The starting design was a nanobody that lay against a DUF6303 family protein from Streptomyces, mainly through its CDR1 and CDR2 loops. All structures and binding outcomes here were computed, not measured.

Target: MTYEARMVTRFTGLWSLYIVTDSQWVSDWPAFDFARASAPNWAERMEALASLGYEPVNPEADWEWLELSEPDDYRVRLLARFPVQPLTSGAES

Starting nanobody: QVQLVESGGGLVQPRGSLRLSCAASGFTLDPFYMSWYRQAPGKEREMVSTILLIIGITNYSDSVKGRFTISRDNAKNTVYLHMNSLKPEDTAVYYCNAKSSYYNPWGQGTQVTVSS

Predicted complex (target, then binder):
């Protein structure tokens, strides 16, 4: 099952990550708080995903970066998205 | 140390409106989600609405879609539930809940009573 990880700055400018899953309730979507203003590097992103129980679908692929503009907020925010899948445990890892 | 306080409940006539508030008190609470639940007498607590505070995505139960709106005040750690077109079946104690890295606190609840 393929899901999508999204990494985005909060209004404070600090980075967070969440995973869009098939749950109807967003409160069931896993989330992780990097709690800093600098964008996480590849290893930090992978550690966050693993802590949530996820891994890349394609570990050689790049994250897709998007600019977000809100009508009520004149700041441009950055969002990155990336296909992920549940970690496989045991011999496959 | 971290507390959620609901307010804004009361008695209202059918098709009336109320706005509930859920304010975080204490130090530093930066939740991923805030949610409203309700519990009517003799029924199990059910989720009503939730908001992903990271980016502002919202959800609603089928029973309240189109009538209730969850929103946030970015300047305060406060989330609102705007309830319109209220029905007697909306009568319940409404609770807010937050989910963060470290704490998942609940409020003590606020009573909403819609007369029949």
């Amino acid at each position: 099952m393929t899901y999508e990880a999204r990494m985005v700055t909060r209004f404070t400018g600090l980075w967070s990550l969440y995973i869009v899953t098939d749950s109807q309730w967003v409160s069931d979507w896993p989330a992780f708080d990097f709690a800093r203003a600098s964008a996480p590097n590849w290893a930090e992103r992978m550690e966050a995903l693993a802590s949530l129980g996820y891994e890349p679908v394609n570990p050689e692929a790049d994250w897709e970066w998007l600019e977000l503009s809100e009508p009520d907020d004149y700041r441009v925010r950055l969002l990155a998205r990336f296909p992920v899948q549940p970690l496989t445990s045991g011999a496959e890892s | 140390q971290v507390q959620l306080v609901e307010s804004g409940g009361g008695l209202v006539q059918p098709r009336g409106s109320l706005r509930l508030s859920c304010a975080a008190s204490g130090f530093t609470l930066d939740p991923f989600y805030m949610s409203w639940y309700r519990q009517a007498p003799g029924k199990e607590r059910e989720m009503v609405s939730t908001i992903l505070l990271i980016i502002g995505i919202t959800n609603y139960s089928d029973s309240v879609k189109g009538r209730f709106t969850i929103s946030r005040d970015n300047a305060k750690n406060t989330v609102y539930l705007h309830m319109n077109s209220l029905k007697p079946e909306d009568t319940a104690v409404y609770y807010c809940n937050a989910k963060s890295s470290y704490y998942n606190p609940w409020g003590q609840g606020t009573q909403v009573t819609v007369s029949s």

Numbering runs sequentially along each chain and follows no antibody scheme. In CDR1, D30 formed a salt bridge with target R10, P31 made a backbone hydrogen bond to that arginine, and F32 and Y33 supplied aromatic packing. In CDR2, L52, I54 and I55 gathered around target Y18, while T50, I57 and N59 met the stretch from target Q24 to S27. Framework residues M47 and S61 touched target W25, and K99 in CDR3 hydrogen-bonded to the backbone of target S27.

Once F32Y was made, the predicted interaction with the target weakened. Tyrosine kept the ring's contacts with target A31, F32 and D33 and added a hydrogen bond to the D33 backbone, so the contacts did not explain the loss.

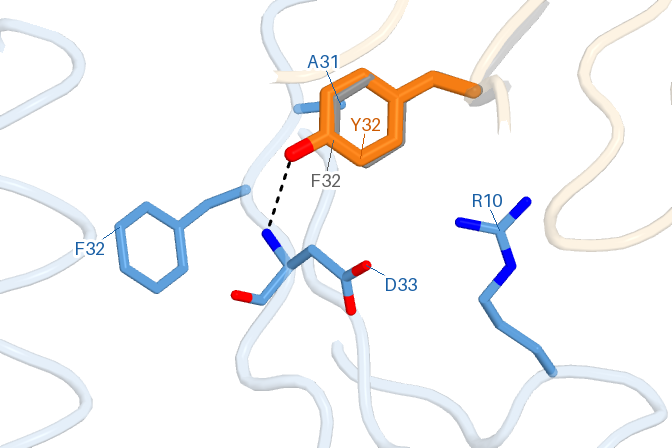
F32Y beside target A31, F32 and D33, with the old side chain gray, the new one orange and target residues blue. The close-ups each come from a single predicted structure, whose polar contacts are dashed; some don't hold up in repeat predictions, and the text doesn't count them.

Our model suggested that D30H with L52V greatly hindered recognition. The candidate could not be placed reliably on the target. Histidine removed the charge that had paired with target R10, and valine shortened a side chain resting on target Y18, V26 and W29. Either could have been responsible.

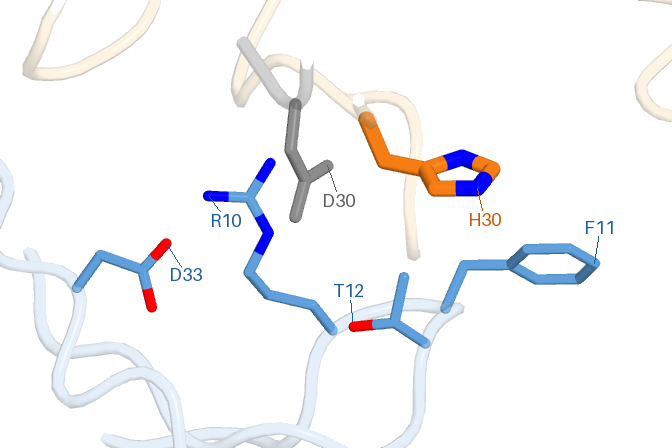
D30H near target R10, F11 and T12.

The modelled interaction of the I55T and N104S variant suffered badly, and its position became uncertain. N104 in CDR3 had lacked a steady contact, so the likelier cause was putting a small polar residue where I55 had covered target Y18 and L68.

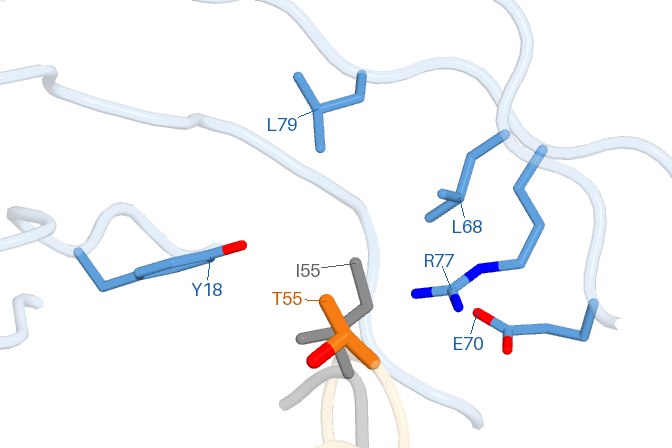
I55T near target Y18, L68 and L79.

For F32Y with I57T, predicted binding was much weaker than in the running best. T57 still touched target V26, and new hydrogen bonds appeared, but I54 lost target S16 and I55 lost target Y18. The added polar contacts may not have repaid the looser CDR2 packing.

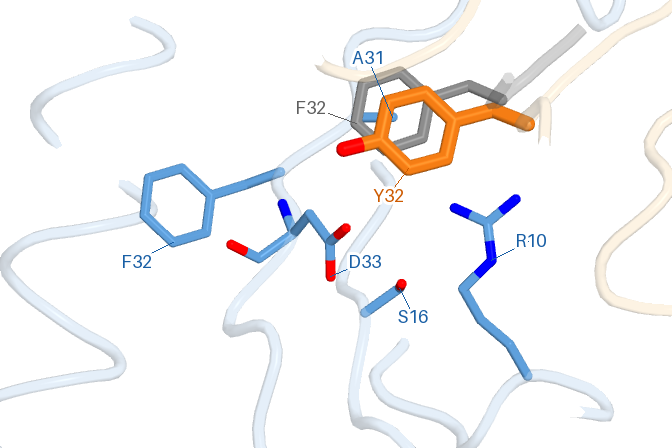
F32Y among target R10, A31 and D33.

The variant combining F32Y, I54L and I55T showed a large loss in computed affinity. L54 reached target V8 and R10, but T55 gave up target L68 and Y32 left target F32. P31 also lost its bond to target R10, suggesting that both loops were disturbed.

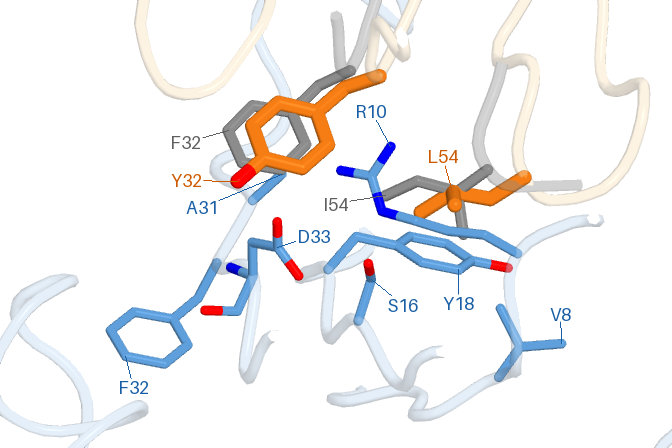
I54L and F32Y with target V8, R10, Y18 and D33.

The prediction for F32L was that binding fell sharply. Where the ring had spanned target A31, F32 and D33, leucine reached only A31. A flat ring seemed better suited to this strand than a branched side chain.

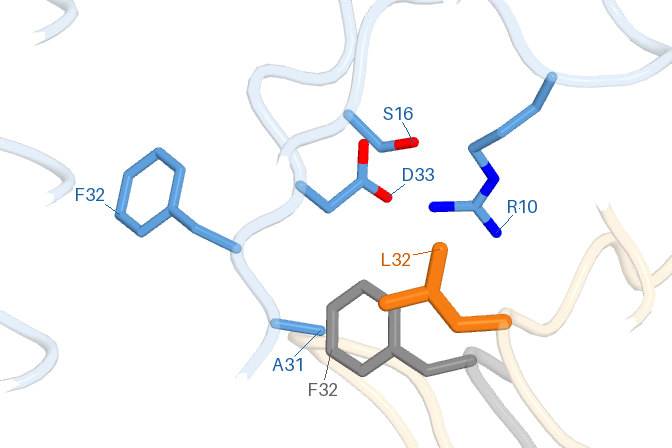
F32L opposite target A31, F32 and D33.

With Y33V in place, the modelled interaction was undermined. Tyrosine had lain against target V26, S27 and A31 and hydrogen-bonded to the W29 backbone. Valine kept only S27, probably being too short to fill the space.

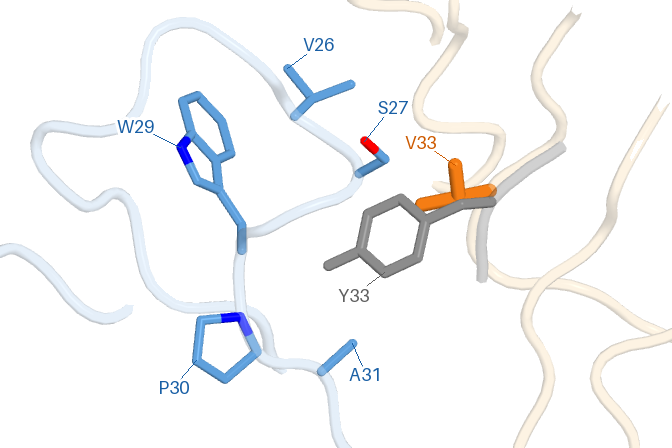
Y33V beside target V26, S27, W29 and A31.

The model indicated that D30I, I57F and N59W together severely impaired recognition, leaving no dependable arrangement. The mutations removed the salt bridge to target R10, added bulk beside target V26 and replaced the amide that had bonded to the target backbone at Q24 and V26. Their effects could not be separated.

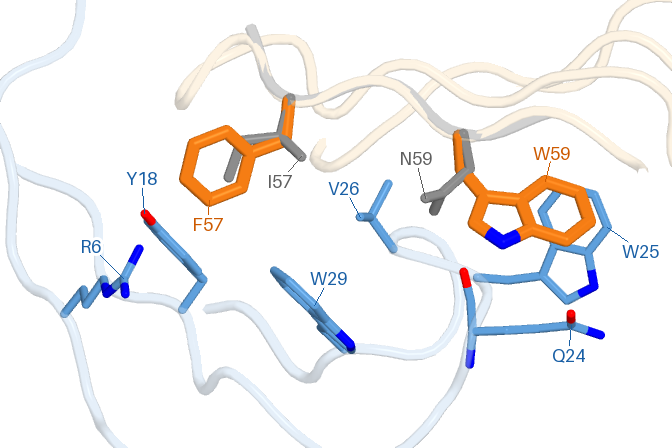
I57F and N59W, laid onto the earlier design's pose, near target Q24, W25 and V26.

The predicted interaction of the F32Y, Y33L and I51R variant deteriorated greatly, with no trustworthy placement. Beyond altering both CDR1 aromatics, it put a long, charged side chain at a CDR2 position that had only grazed target V26, possibly upsetting the nanobody's own packing.

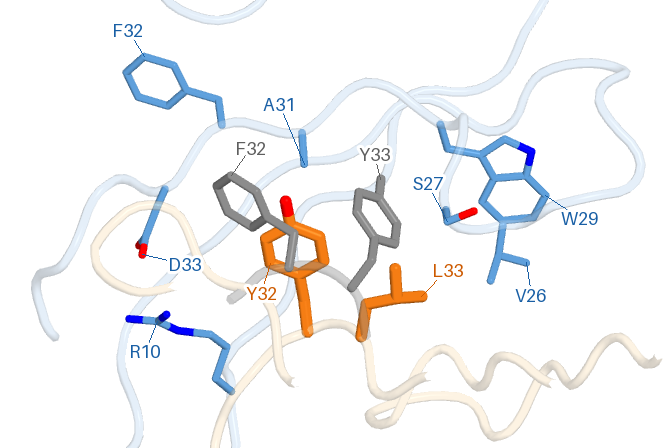
Y33L and F32Y with target V26, W29, A31 and D33.

For I55F, S100D and Y103G, computed binding was far below the running best, and the complex was unresolved. Neither CDR3 residue had held a steady contact, though both might have shaped the loop. A rigid ring may also have fitted poorly where I55 had met target Y18 and L68.

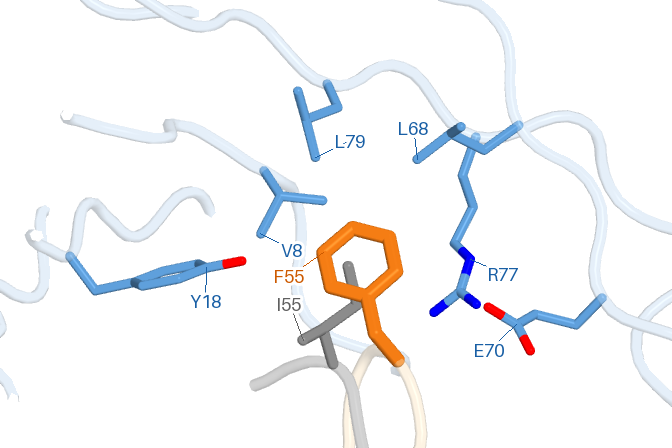
I55F facing target V8, Y18, L68 and L79.

Variant D30P showed a gain in predicted affinity. It traded the salt bridge with target R10 for a backbone hydrogen bond to the same residue. Neighbouring L29 settled onto target D33 and A35, while K99 lost its bond to target S27. Proline restricts the backbone and may have held CDR1 in a suitable shape. This candidate replaced the starting design as the running best.

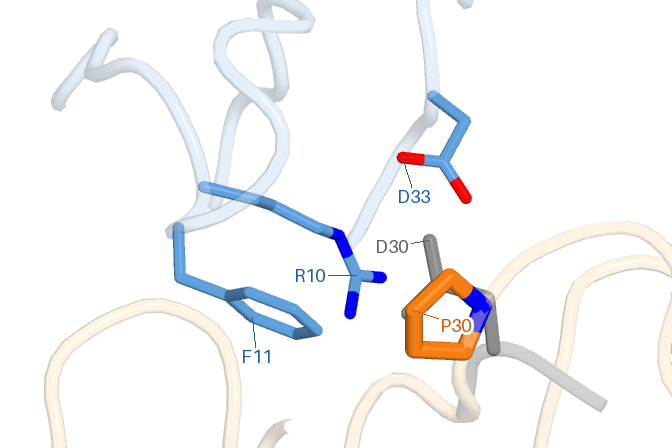
D30P beside target R10, F11 and D33.

The call for I55M was that predicted binding stayed about level. In the running best, I55 touched only target Y18, whereas methionine also reached V8, L68 and L79. Losses elsewhere, including the bond from P31 to target R10, may have offset this, and the mutation was not kept.

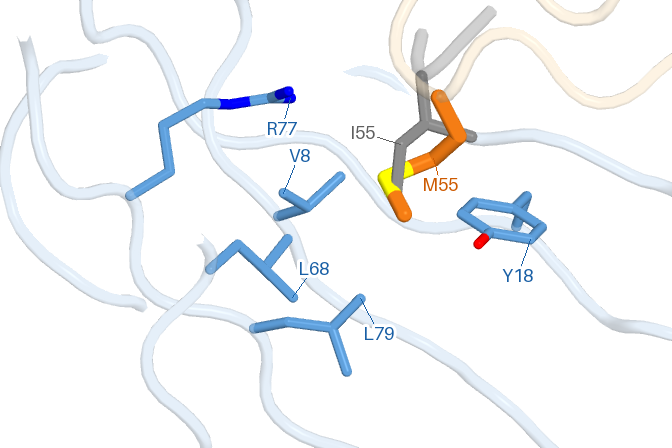
I55M among target V8, Y18, L68 and L79.

Once Y33F and I55M were made together, the modelled interaction strengthened. Y33 had by then touched only target S27, while F33 lay against V26, S27 and W29. M55 again filled the hydrophobic patch around target Y18. Since I55M alone was neutral, removing the hydroxyl appeared to help, either by itself or in concert with methionine. Both mutations were carried forward.

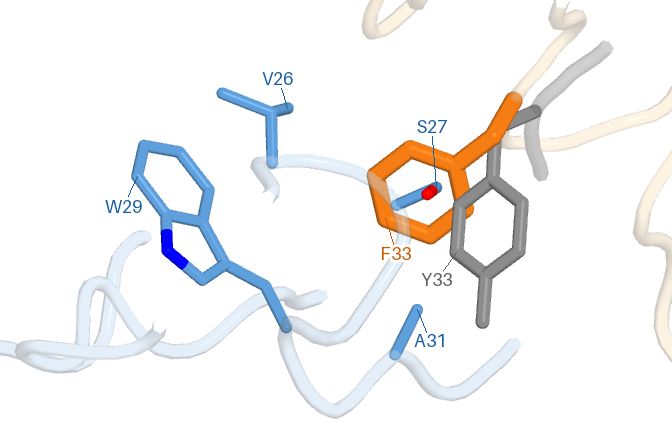
Y33F with target V26, S27, W29 and A31.

Our model suggested that F32H, I54S and Y102K enhanced recognition. H32 kept a ring on target A31, F32 and D33 and hydrogen-bonded to D33, though it no longer reached R10 or S16. S54 shed the packing on target V8, R10 and Y18 but retained the backbone bond to R77. Position 102 made no lasting contact before or after. The histidine bond was a plausible contributor, but no mutation was isolated, and all three entered the running best.

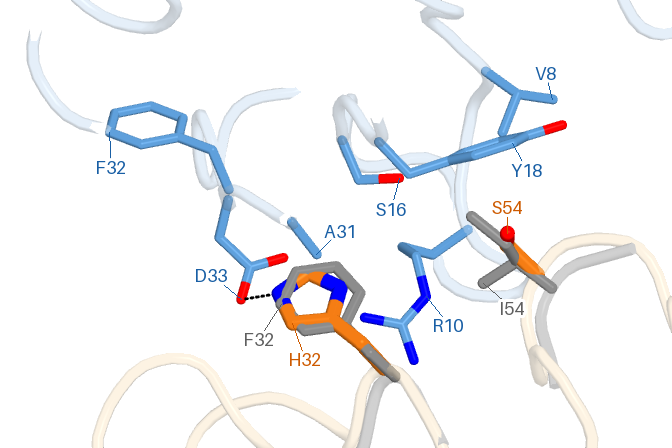
F32H and I54S with target R10, Y18, A31 and D33.

The computed interaction of the L29R, H32F and S54L variant suffered heavily. R29 formed a salt bridge with target D33, and L54 added packing on target V8, R10 and S16. However, the hydrogen bonds from H32 and S101 to target D33 disappeared, as did the contact of F33 with target A31. The new contacts apparently could not replace them.

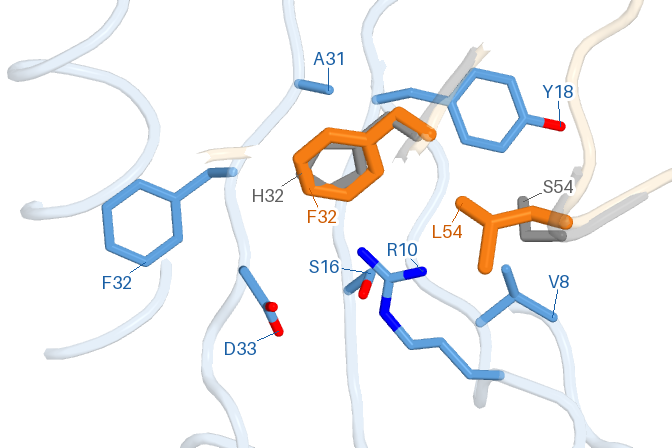
H32F and S54L near target V8, R10, S16 and D33.

For L29I, H32F and S54I, predicted binding was weaker than in the running best. I29 moved from target D33 and A35 to R10, while binder F32 and I54 recovered their earlier packing. The same hydrogen bonds to target D33 vanished again, supporting the inference that they mattered more than extra hydrophobic bulk.

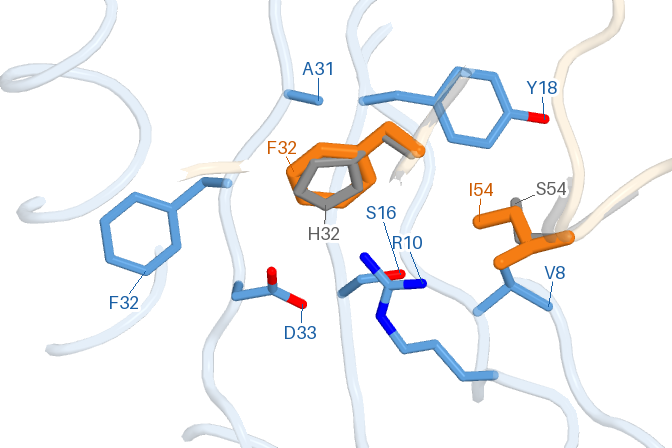
H32F and S54I near target V8, R10, Y18 and D33.

The variant carrying P31D, M55Y and K99H showed a steep loss in expected affinity and found no convincing position. It replaced a rigid proline bonded to target R10, a flexible methionine in the hydrophobic patch, and a lysine that by then formed a salt bridge with target D28. Any of these could have mattered.

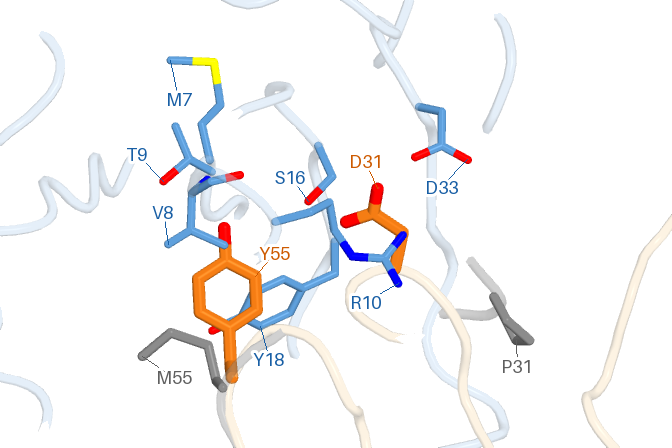
M55Y and P31D, laid onto the earlier design's pose, near target V8, R10 and Y18.

The prediction for P31K, F33L and L52F was that binding dropped sharply, with no reliable geometry to inspect. Possible causes included a more flexible CDR1, the missing ring beside target W29, and crowding where L52 had met target Y18.

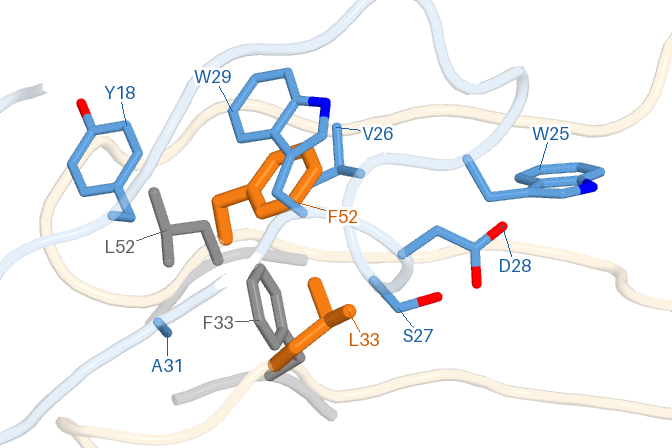
F33L and L52F, laid onto the earlier design's pose, near target Y18, V26 and W29.

Once F33D was made, the predicted interaction was severely undermined, and no clear binding mode remained. Phenylalanine had covered target V26, S27, W29 and A31. A short, charged side chain was probably costly to bury on this largely nonpolar surface.

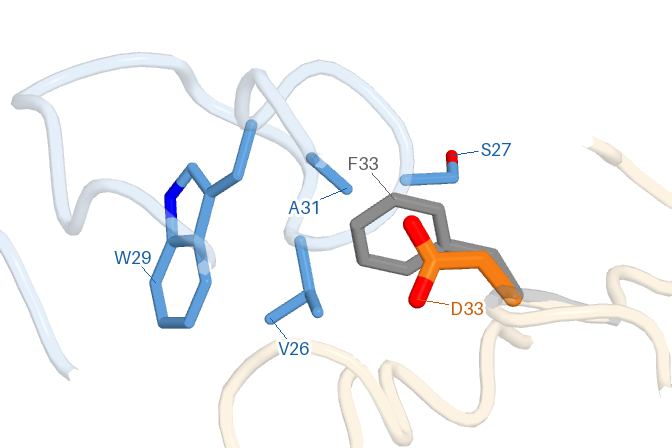
F33D beside target V26, S27, W29 and A31.

The best design overall carried D30P, F32H, Y33F, I54S, I55M and Y102K. It was predicted to bind far better than the start, with a confidently modelled interface.

Final nanobody: QVQLVESGGGLVQPRGSLRLSCAASGFTLPPHFMSWYRQAPGKEREMVSTILLSMGITNYSDSVKGRFTISRDNAKNTVYLHMNSLKPEDTAVYYCNAKSSKYNPWGQGTQVTVSS

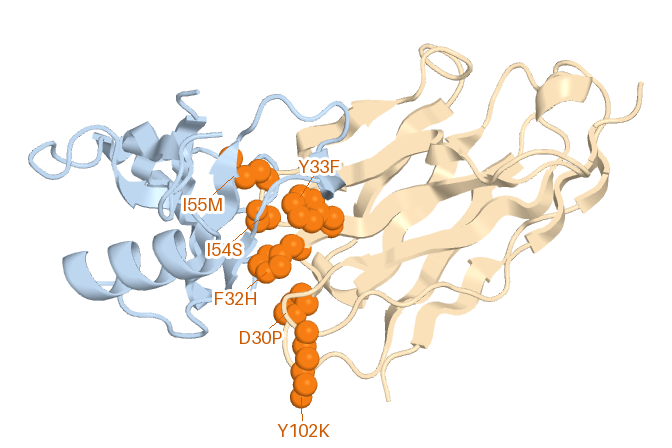
The final complex, with the target pale blue, the binder pale orange and side chains that differ from the start as orange spheres.

Against this target, the predictions favored prolines at binder positions 30 and 31, making backbone bonds to target R10, with L29 resting on target D33 and A35. They favored a ring at 32, with histidine joining S101 in bonding to target D33, and phenylalanine at 33 against target V26 and W29. In CDR2, flexible, hydrophobic M55 suited the patch of target V8, Y18, L68 and L79 when paired with F33, while position 54 could be small and still keep its backbone bond to target R77. The best design also retained L52 on target Y18, N59 along target W25 and V26, and K99 beside target D28.

The predictions disfavored leucine or tyrosine at 32 and small or charged residues at 33. Threonine or aromatics at 55 and replacements of P31 also fared poorly, though they were tried only alongside other mutations. Added bulk or an extra hydrogen bond was no guarantee of better predicted binding, especially when contacts elsewhere were lost.